The target is a protein from Gammaproteobacteria, annotated as a predicted acetyltransferase; the sequence used may be just one domain of it.

Target sequence: MNNTMKFRQYDSSEIETITQLFTQTFTDSEGENEGKTVGKLAKNLLTTTDSAELLCFVVEDDSIESDSIIVGAIIFTPLSFDDETKAYLLSPVAVSTLVQKRGIGQQLINFGLEILKQQSVELAVTYGDPSYYSKVGFEQITVEQIPAPFELSYPHGWIAQSLIGGEIKVTSKQSSCVEALAQPEYW

The starting binder, a 67-residue miniprotein: LLPYIGYVYGDYLRVTREDVAIFLEFVLANFDDPEVRREARRIVEEYADDPEEALSRLAELVRRNRR

A model of the two together, with the target as the first chain:
Amino acid sequence: MNNTMKFRQYDSSEIETITQLFTQTFTDSEGENEGKTVGKLAKNLLTTTDSAELLCFVVEDDSIESDSIIVGAIIFTPLSFDDETKAYLLSPVAVSTLVQKRGIGQQLINFGLEILKQQSVELAVTYGDPSYYSKVGFEQITVEQIPAPFELSYPHGWIAQSLIGGEIKVTSKQSSCVEALAQPEYW
Amino acid sequence: LLPYIGYVYGDYLRVTREDVAIFLEFVLANFDDPEVRREARRIVEEYADDPEEALSRLAELVRRNRR
Repeated sequence: MNNTMKFRQYDSSEIETITQLFTQTFTDSEGENEGKTVGKLAKNLLTTTDSAELLCFVVEDDSIESDSIIVGAIIFTPLSFDDETKAYLLSPVAVSTLVQKRGIGQQLINFGLEILKQQSVELAVTYGDPSYYSKVGFEQITVEQIPAPFELSYPHGWIAQSLIGGEIKVTSKQSSCVEALAQPEYW
Repeated sequence: LLPYIGYVYGDYLRVTREDVAIFLEFVLANFDDPEVRREARRIVEEYADDPEEALSRLAELVRRNRR
């Protein structure tokens, strides 16, 4: 009877399960419209992003019945610049409301960050809650340090960390995200 | 609209006063509406001894006022 959480990369056969996790998690926390929006974003990321560029990590809870189920998921996609800096954007992030308040999301993010480091990724970037993400090493940045793909509605949610150490800065004046995130209203 | 790209406020192992302070700064930096800013400060003052409740109420304030 181990309550063991298992962290791994996703399998492409799991896309519908992961989509429903995002939809249900954000419906539970934010309402049906937000759940539909984030679920659609997750599905578009998983179905339209080059598999060589997409990284999706999941956590399974083996303590639920005799079969493990996916209770959390995170998606990393490239953030591209005119220079050769290798950077990934973390979005979206979901932990099932059934297992929230246990730090599972932080563990899943740290798992993903370690895989990015092993792949020589230099920067991890996200656009979100600085109080939460500071617990996994993200810090506030400016668009002068790392340009955003679109004008930011909430500039103080623009946050990053160096995976190789040193200054968080790129020389490029512009960036681009993957097509699924290229909707101005997400920013 | 949301920086929901990383919105995970409900996954804290333990909410601290520091977490609330950082989130308050986020609210004050990103919302210009005087009523939103006043309510954010009031929540932190009223729930100074209950960081989890303070954070929950701040997050709800953000949800109601995001564009």

The site takes in the target's Glu30, its stretch from Lys101 to Gln106, another from Tyr127 to Lys135, and a loop carrying Tyr154 and His156. The binder meets it with its short first helix, the following loop, and its second and fourth helices. All structures and outcomes here come from computation, and no affinity has been measured. Each round changes the binder and compares it with the baseline, the best design so far.

Q: What happens when Tyr7 is changed to Leu?

A: The design scores level with the baseline, so Tyr7 stays. In the binder's first loop, the tyrosine lies against target Glu30, whereas leucine meets target Phe26 and Ala94. That nonpolar setting suits leucine, but binder Pro3 loses its contacts, perhaps cancelling any gain.

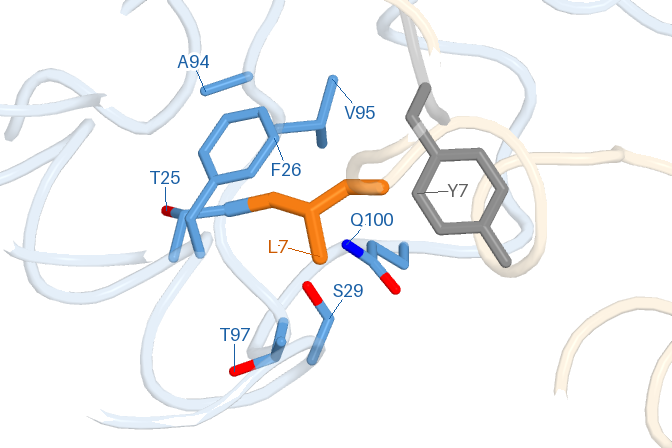
Tyr7 to Leu near target Phe26 and Ala94, with the old side chain gray (overlaid on the new pose), the new one orange and target residues blue. These views use one predicted model apiece and draw its polar contacts as dashes; only those that persist from model to model count as bonds in the text.

Q: How do Ile5 to Ala, Tyr12 to Trp and Arg63 to Thr fare together?

A: They are predicted to diminish binding and are dropped. Previously, Ile5 rested on target Ser91, Tyr12 hydrogen-bonded to target Asp129 and Ser131, and Arg63 formed a salt bridge with target Glu30. Removing a hydroxyl and a positive charge could both hurt, but the new complex cannot be placed reliably, and no single change can be blamed.

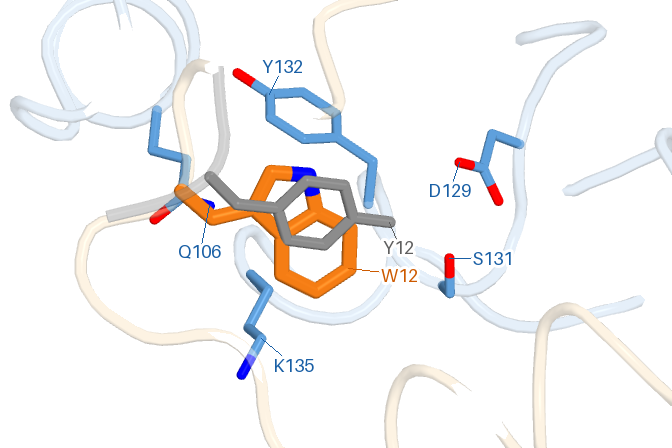
Tyr12 to Trp, with target Asp129, Ser131, Tyr132 and Lys135.

Q: What does Gly6 to Tyr do in the first helix?

A: The modelled interaction is essentially unchanged, and the baseline stands. Glycine's backbone hydrogen bonds to target Tyr127 and Tyr133 give way to ring contacts with target Phe26 and Glu30. The trade appears roughly even.

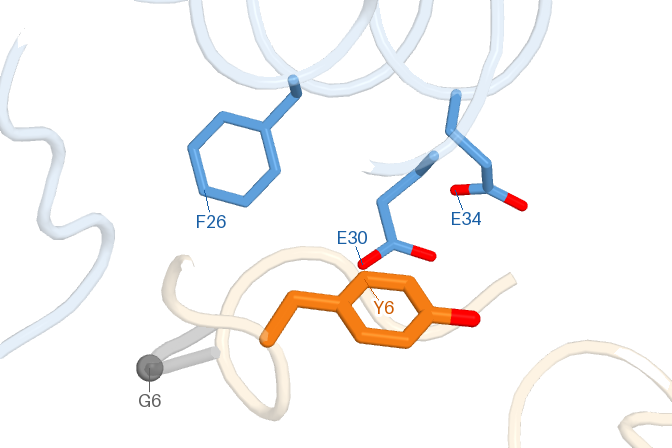
Gly6 to Tyr, overlaid on the new pose, with target Phe26, Glu30 and Glu34.

Q: What comes of changing Asp11 to Ser?

A: The variant scores below the baseline and is set aside. From the first loop, Asp11 hydrogen-bonds to target Tyr132 and the backbone of target Gly105 and Gln106. Carboxylates suit the exposed NH groups at the start of a helix, and the shorter, neutral serine probably cannot substitute, though its pose is too uncertain to inspect.

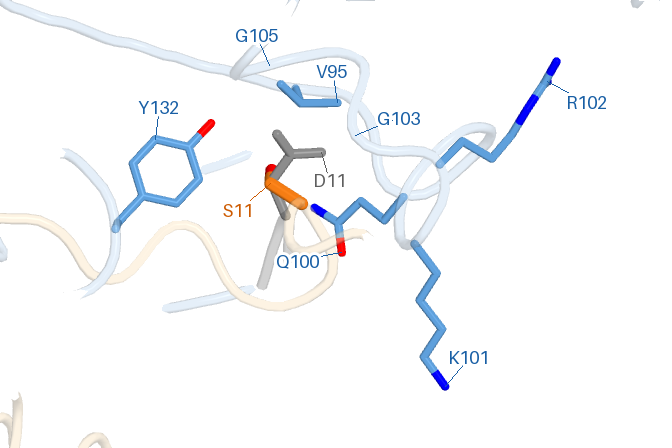
Asp11 to Ser, with target Val95, Gly103, Gly105 and Tyr132.

Q: What about Ala59 to Tyr, in the fourth helix?

A: This is predicted to boost binding, and Tyr59 enters the baseline. Alanine has no consistent contact with the target, while tyrosine reaches target Asp129, leaning against it and forming a hydrogen bond. A long side chain with a donor at its tip suits that carboxylate, and seems to outweigh the backbone hydrogen bonds lost at binder Ile5 and Gly6.

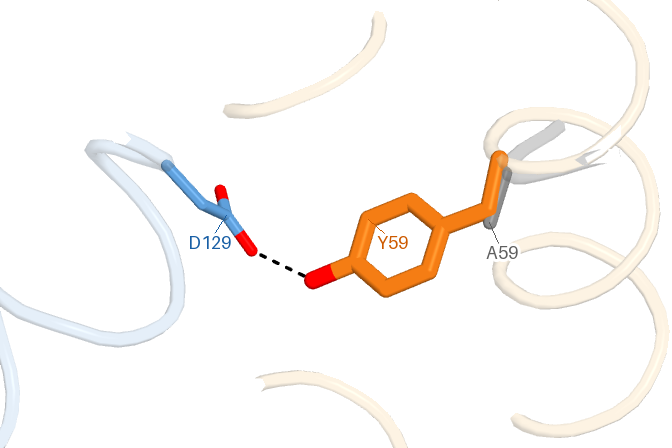
Ala59 to Tyr, with target Asp129.

Q: What follows from Leu2 to Ala, Tyr4 to His and Ile5 to Met, all in the first helix?

A: Predicted binding hardly moves, and none is kept. Ala2 retains target Tyr154 and adds Tyr127. Met5 settles among target Tyr127, Tyr186 and Trp187, where Ile5 only brushed Glu30. However, His4 gives up the tyrosine's contacts with target Phe26, Glu34 and Val38 for Tyr186, so gains and losses may balance.

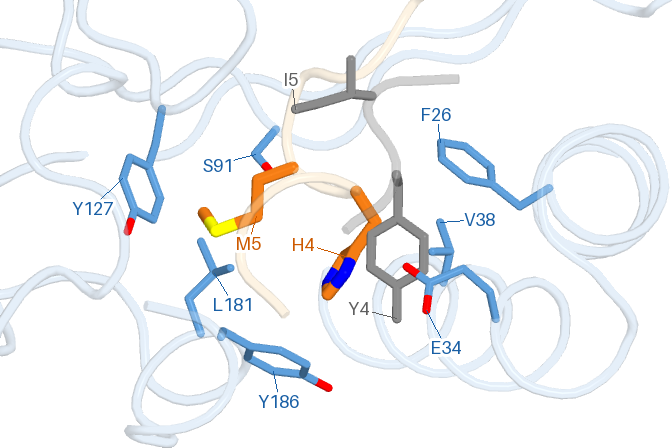
Ile5 to Met and Tyr4 to His, overlaid on the new pose, with target Phe26, Val38, Tyr127 and Tyr186.

Q: How does the first helix respond to Pro3 to Leu?

A: The modelled interaction gets stronger, so Leu3 is carried forward. Proline has no lasting contact in the baseline, and leucine only grazes target Phe26, Glu30, Glu34 and Val38, while binder Tyr7 gains target Ala94. These light contacts do not fully explain the result; replacing a rigid proline may let the helix settle differently.

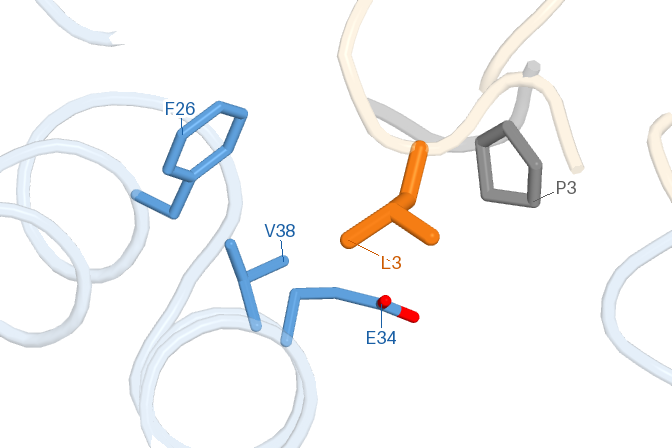
Pro3 to Leu, with target Phe26, Glu34 and Val38.

Q: What does Gly6 to Tyr do on this baseline?

A: Here it scores below the baseline and is discarded. Glycine's backbone hydrogen bond to target Glu30 becomes a simple contact, and binder Asp11 loses target Gly103, though other contacts appear. Since the same change was neutral earlier, its cost seems to depend on how the surrounding residues sit.

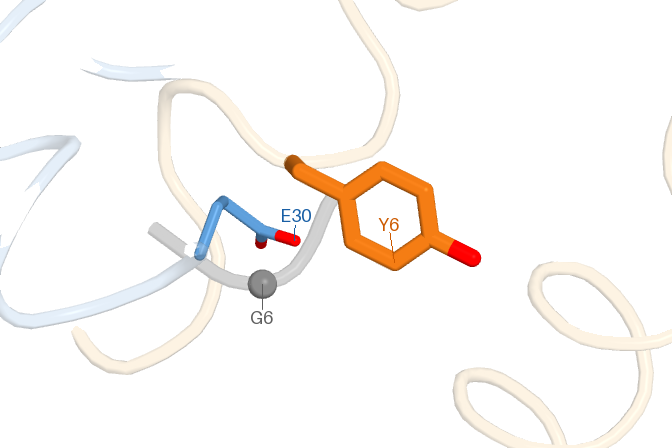
Gly6 to Tyr, with target Glu30.

Q: What is the effect of Asp11 to His, Phe23 to Arg and Ala29 to His?

A: The modelled interaction gets much weaker, and all are rejected. In the baseline, Asp11 bonds to the target backbone from Gly103 to Gln106, while in the second helix Phe23 contacts target Asp129 and Ala29 contacts target His156. No dependable pose emerges to show which change does the most harm.

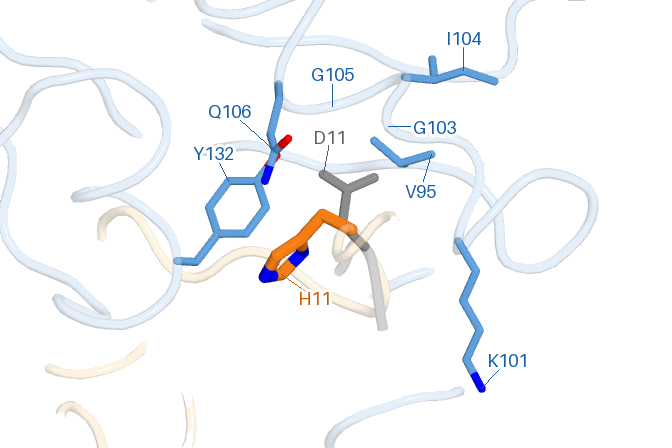
Asp11 to His, with target Gly103, Ile104, Gly105 and Gln106.

Q: And Asp11 to His alone?

A: It is predicted to diminish binding, so aspartate remains. Histidine lies against target Val93, Ala94, Val95 and Tyr132 and bonds to the Val95 backbone, but the bonds to target Gly103 through Gln106 disappear. A bulky ring without negative charge probably fits that nest poorly. The drop is smaller than in the previous round, suggesting that the second-helix changes added to it there.

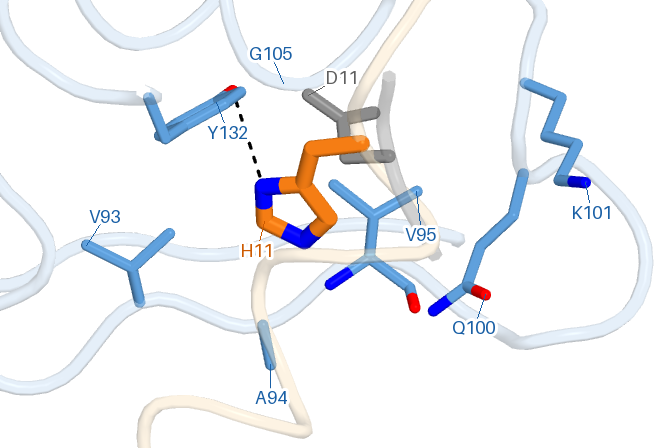
Asp11 to His, with target Val93, Ala94, Val95 and Tyr132.

Q: How does Leu2 to Glu compare?

A: It scores below the baseline, which keeps Leu2. Both side chains touch target Tyr154, but binder Gly6 loses its hydrogen bond to target Glu30. Alanine was tolerated here alongside other changes, so placing a charge beside an aromatic ring may be the trouble.

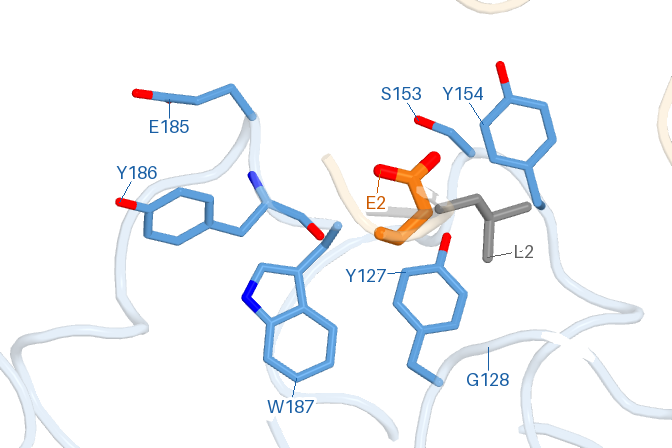
Leu2 to Glu, with target Tyr127, Tyr154, Tyr186 and Trp187.

Q: What results from Tyr4 to Phe, Tyr7 to Leu and Val8 to Gln?

A: Together they are predicted to boost binding, and all join the baseline. The binder shifts its pose. Position 4 leaves target Phe26, Val38, Ser91 and Pro92 for Tyr154; position 7 leaves target Phe26 and Val93 to Val95 for Asp129; and Gln8 lets go of target Tyr132. Meanwhile binder Leu2 gains target Tyr127 and Leu181. This nonpolar repacking may explain the improvement, but no single change can be credited, and Leu7 alone was neutral on the starting design.

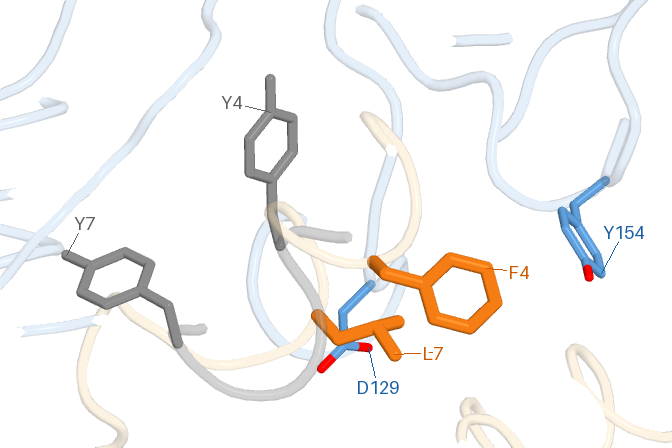
Tyr7 to Leu and Tyr4 to Phe, overlaid on the new pose, with target Asp129 and Tyr154.

Q: Where do Ile5 to Leu, Leu7 to Phe and Gly10 to Arg lead?

A: The modelled interaction gets weaker, and the baseline holds. Ile5 nestles against target Phe26 and Pro92, whereas Leu5 merely skims target Glu30. Phe7 exchanges target Asp129 for Val93, and binder Gly6 loses its backbone bond to Asp129. Arg10 adds contacts with target Gln100 and Lys101, apparently too little to compensate.

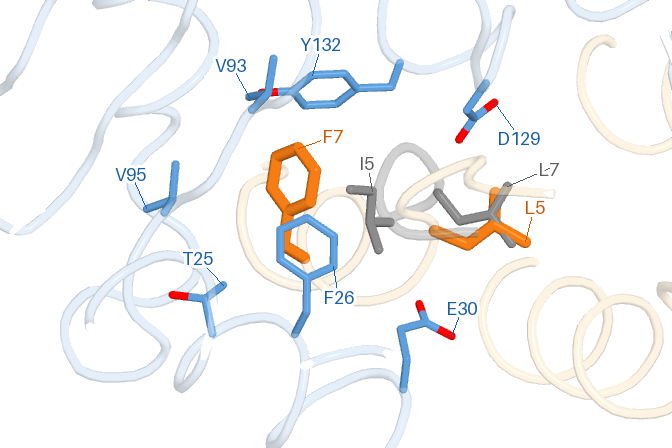
Ile5 to Leu and Leu7 to Phe, overlaid on the new pose, with target Phe26, Glu30, Val93 and Asp129.

Q: What about Leu2 to Tyr, Leu7 to Phe and Leu13 to Glu?

A: This set scores below the baseline and is not adopted. The pose moves, and Tyr2 holds none of leucine's contacts with target Tyr127, Leu181, Tyr186 and Trp187. Phe7 turns from target Asp129 to Glu30, while Glu13 touches target Arg102, as leucine did, without forming a salt bridge. Vacating the hydrophobic patch is a plausible cause, though it is not isolated.

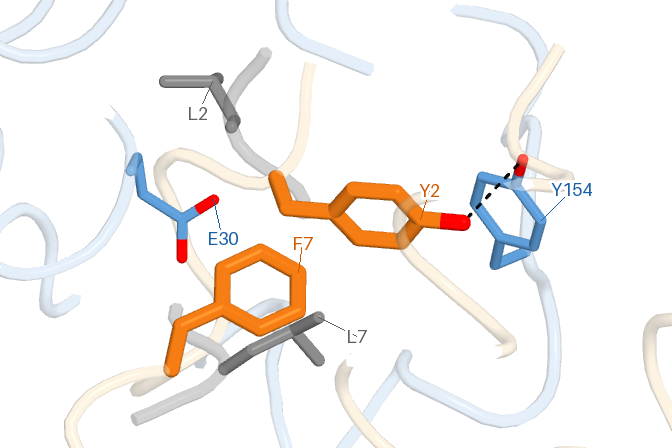
Leu2 to Tyr and Leu7 to Phe, overlaid on the new pose, with target Glu30 and Tyr154.

Q: What happens with Asp11 to Glu?

A: Predicted binding diminishes, and Asp11 is retained. Aspartate bonds to the target backbone from Arg102 to Gly105, but glutamate only brushes target Gln100, Lys101 and Tyr132, and the pose shifts. The charge is the same, so side-chain length appears to matter too.

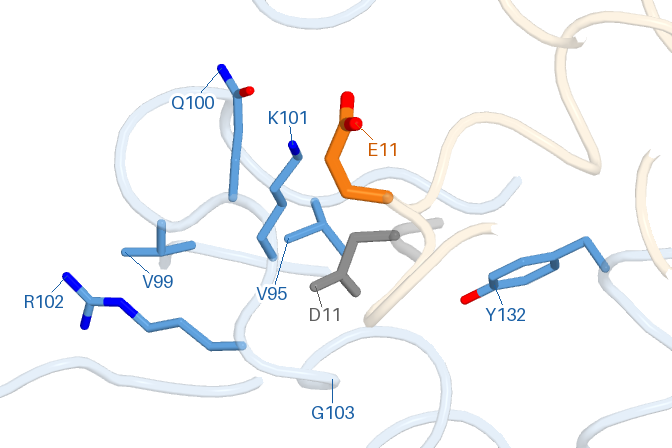
Asp11 to Glu, with target Gln100, Lys101, Arg102 and Tyr132.

Q: How do Leu2 to Glu, Tyr9 to Asn and Glu52 to Lys turn out?

A: They score far below the baseline and are dropped. Glu2 abandons leucine's hydrophobic patch and just grazes target Glu34. In the fourth helix, Glu52's salt bridge with target Lys101 becomes a close approach of positive charges. Position 9 makes no stable contact either way. Lost packing and repulsion probably both contribute.

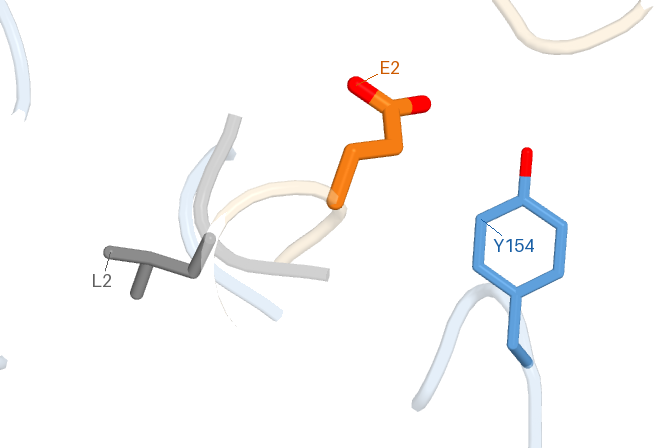
Leu2 to Glu, overlaid on the new pose, with target Tyr154.

The best design carries Pro3 to Leu, Tyr4 to Phe, Tyr7 to Leu, Val8 to Gln and Ala59 to Tyr. It scores far above the start, and its interface is predicted with confidence.

Final sequence: LLLFIGLQYGDYLRVTREDVAIFLEFVLANFDDPEVRREARRIVEEYADDPEEALSRLYELVRRNRR

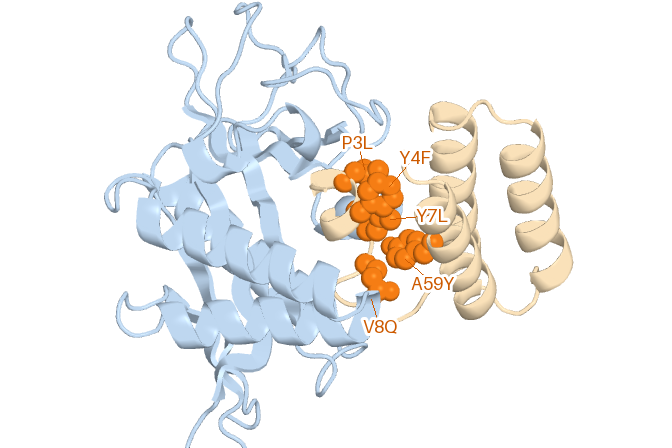
The whole final complex, with the target pale blue, the binder pale orange and the changed side chains as orange spheres.

For this target, the predictions favor a short carboxylate at binder position 11, facing the target backbone around Gly103 to Gly105. They also favor a long hydrogen-bond donor, tyrosine, at position 59 for target Asp129. Nonpolar side chains suit the first helix: Leu2 among target Tyr127, Leu181, Tyr186 and Trp187, Leu3 and Phe4 against target Tyr154, and Ile5 against target Phe26 and Pro92.

Other contacts persist but were never tested singly. Binder Tyr12 bonds to target Asp129 and Ser131, and the second helix covers target Pro130 and His156. Binder Asp19, Glu52 and Arg63 pair with target Lys135, Lys101 and Glu30, respectively.

The predictions argue against serine, histidine or glutamate at position 11, glutamate at position 2, and tyrosine at position 6, which never helped. On evidence from combined changes only, they also discourage phenylalanine at position 7 and a positive charge facing target Lys101.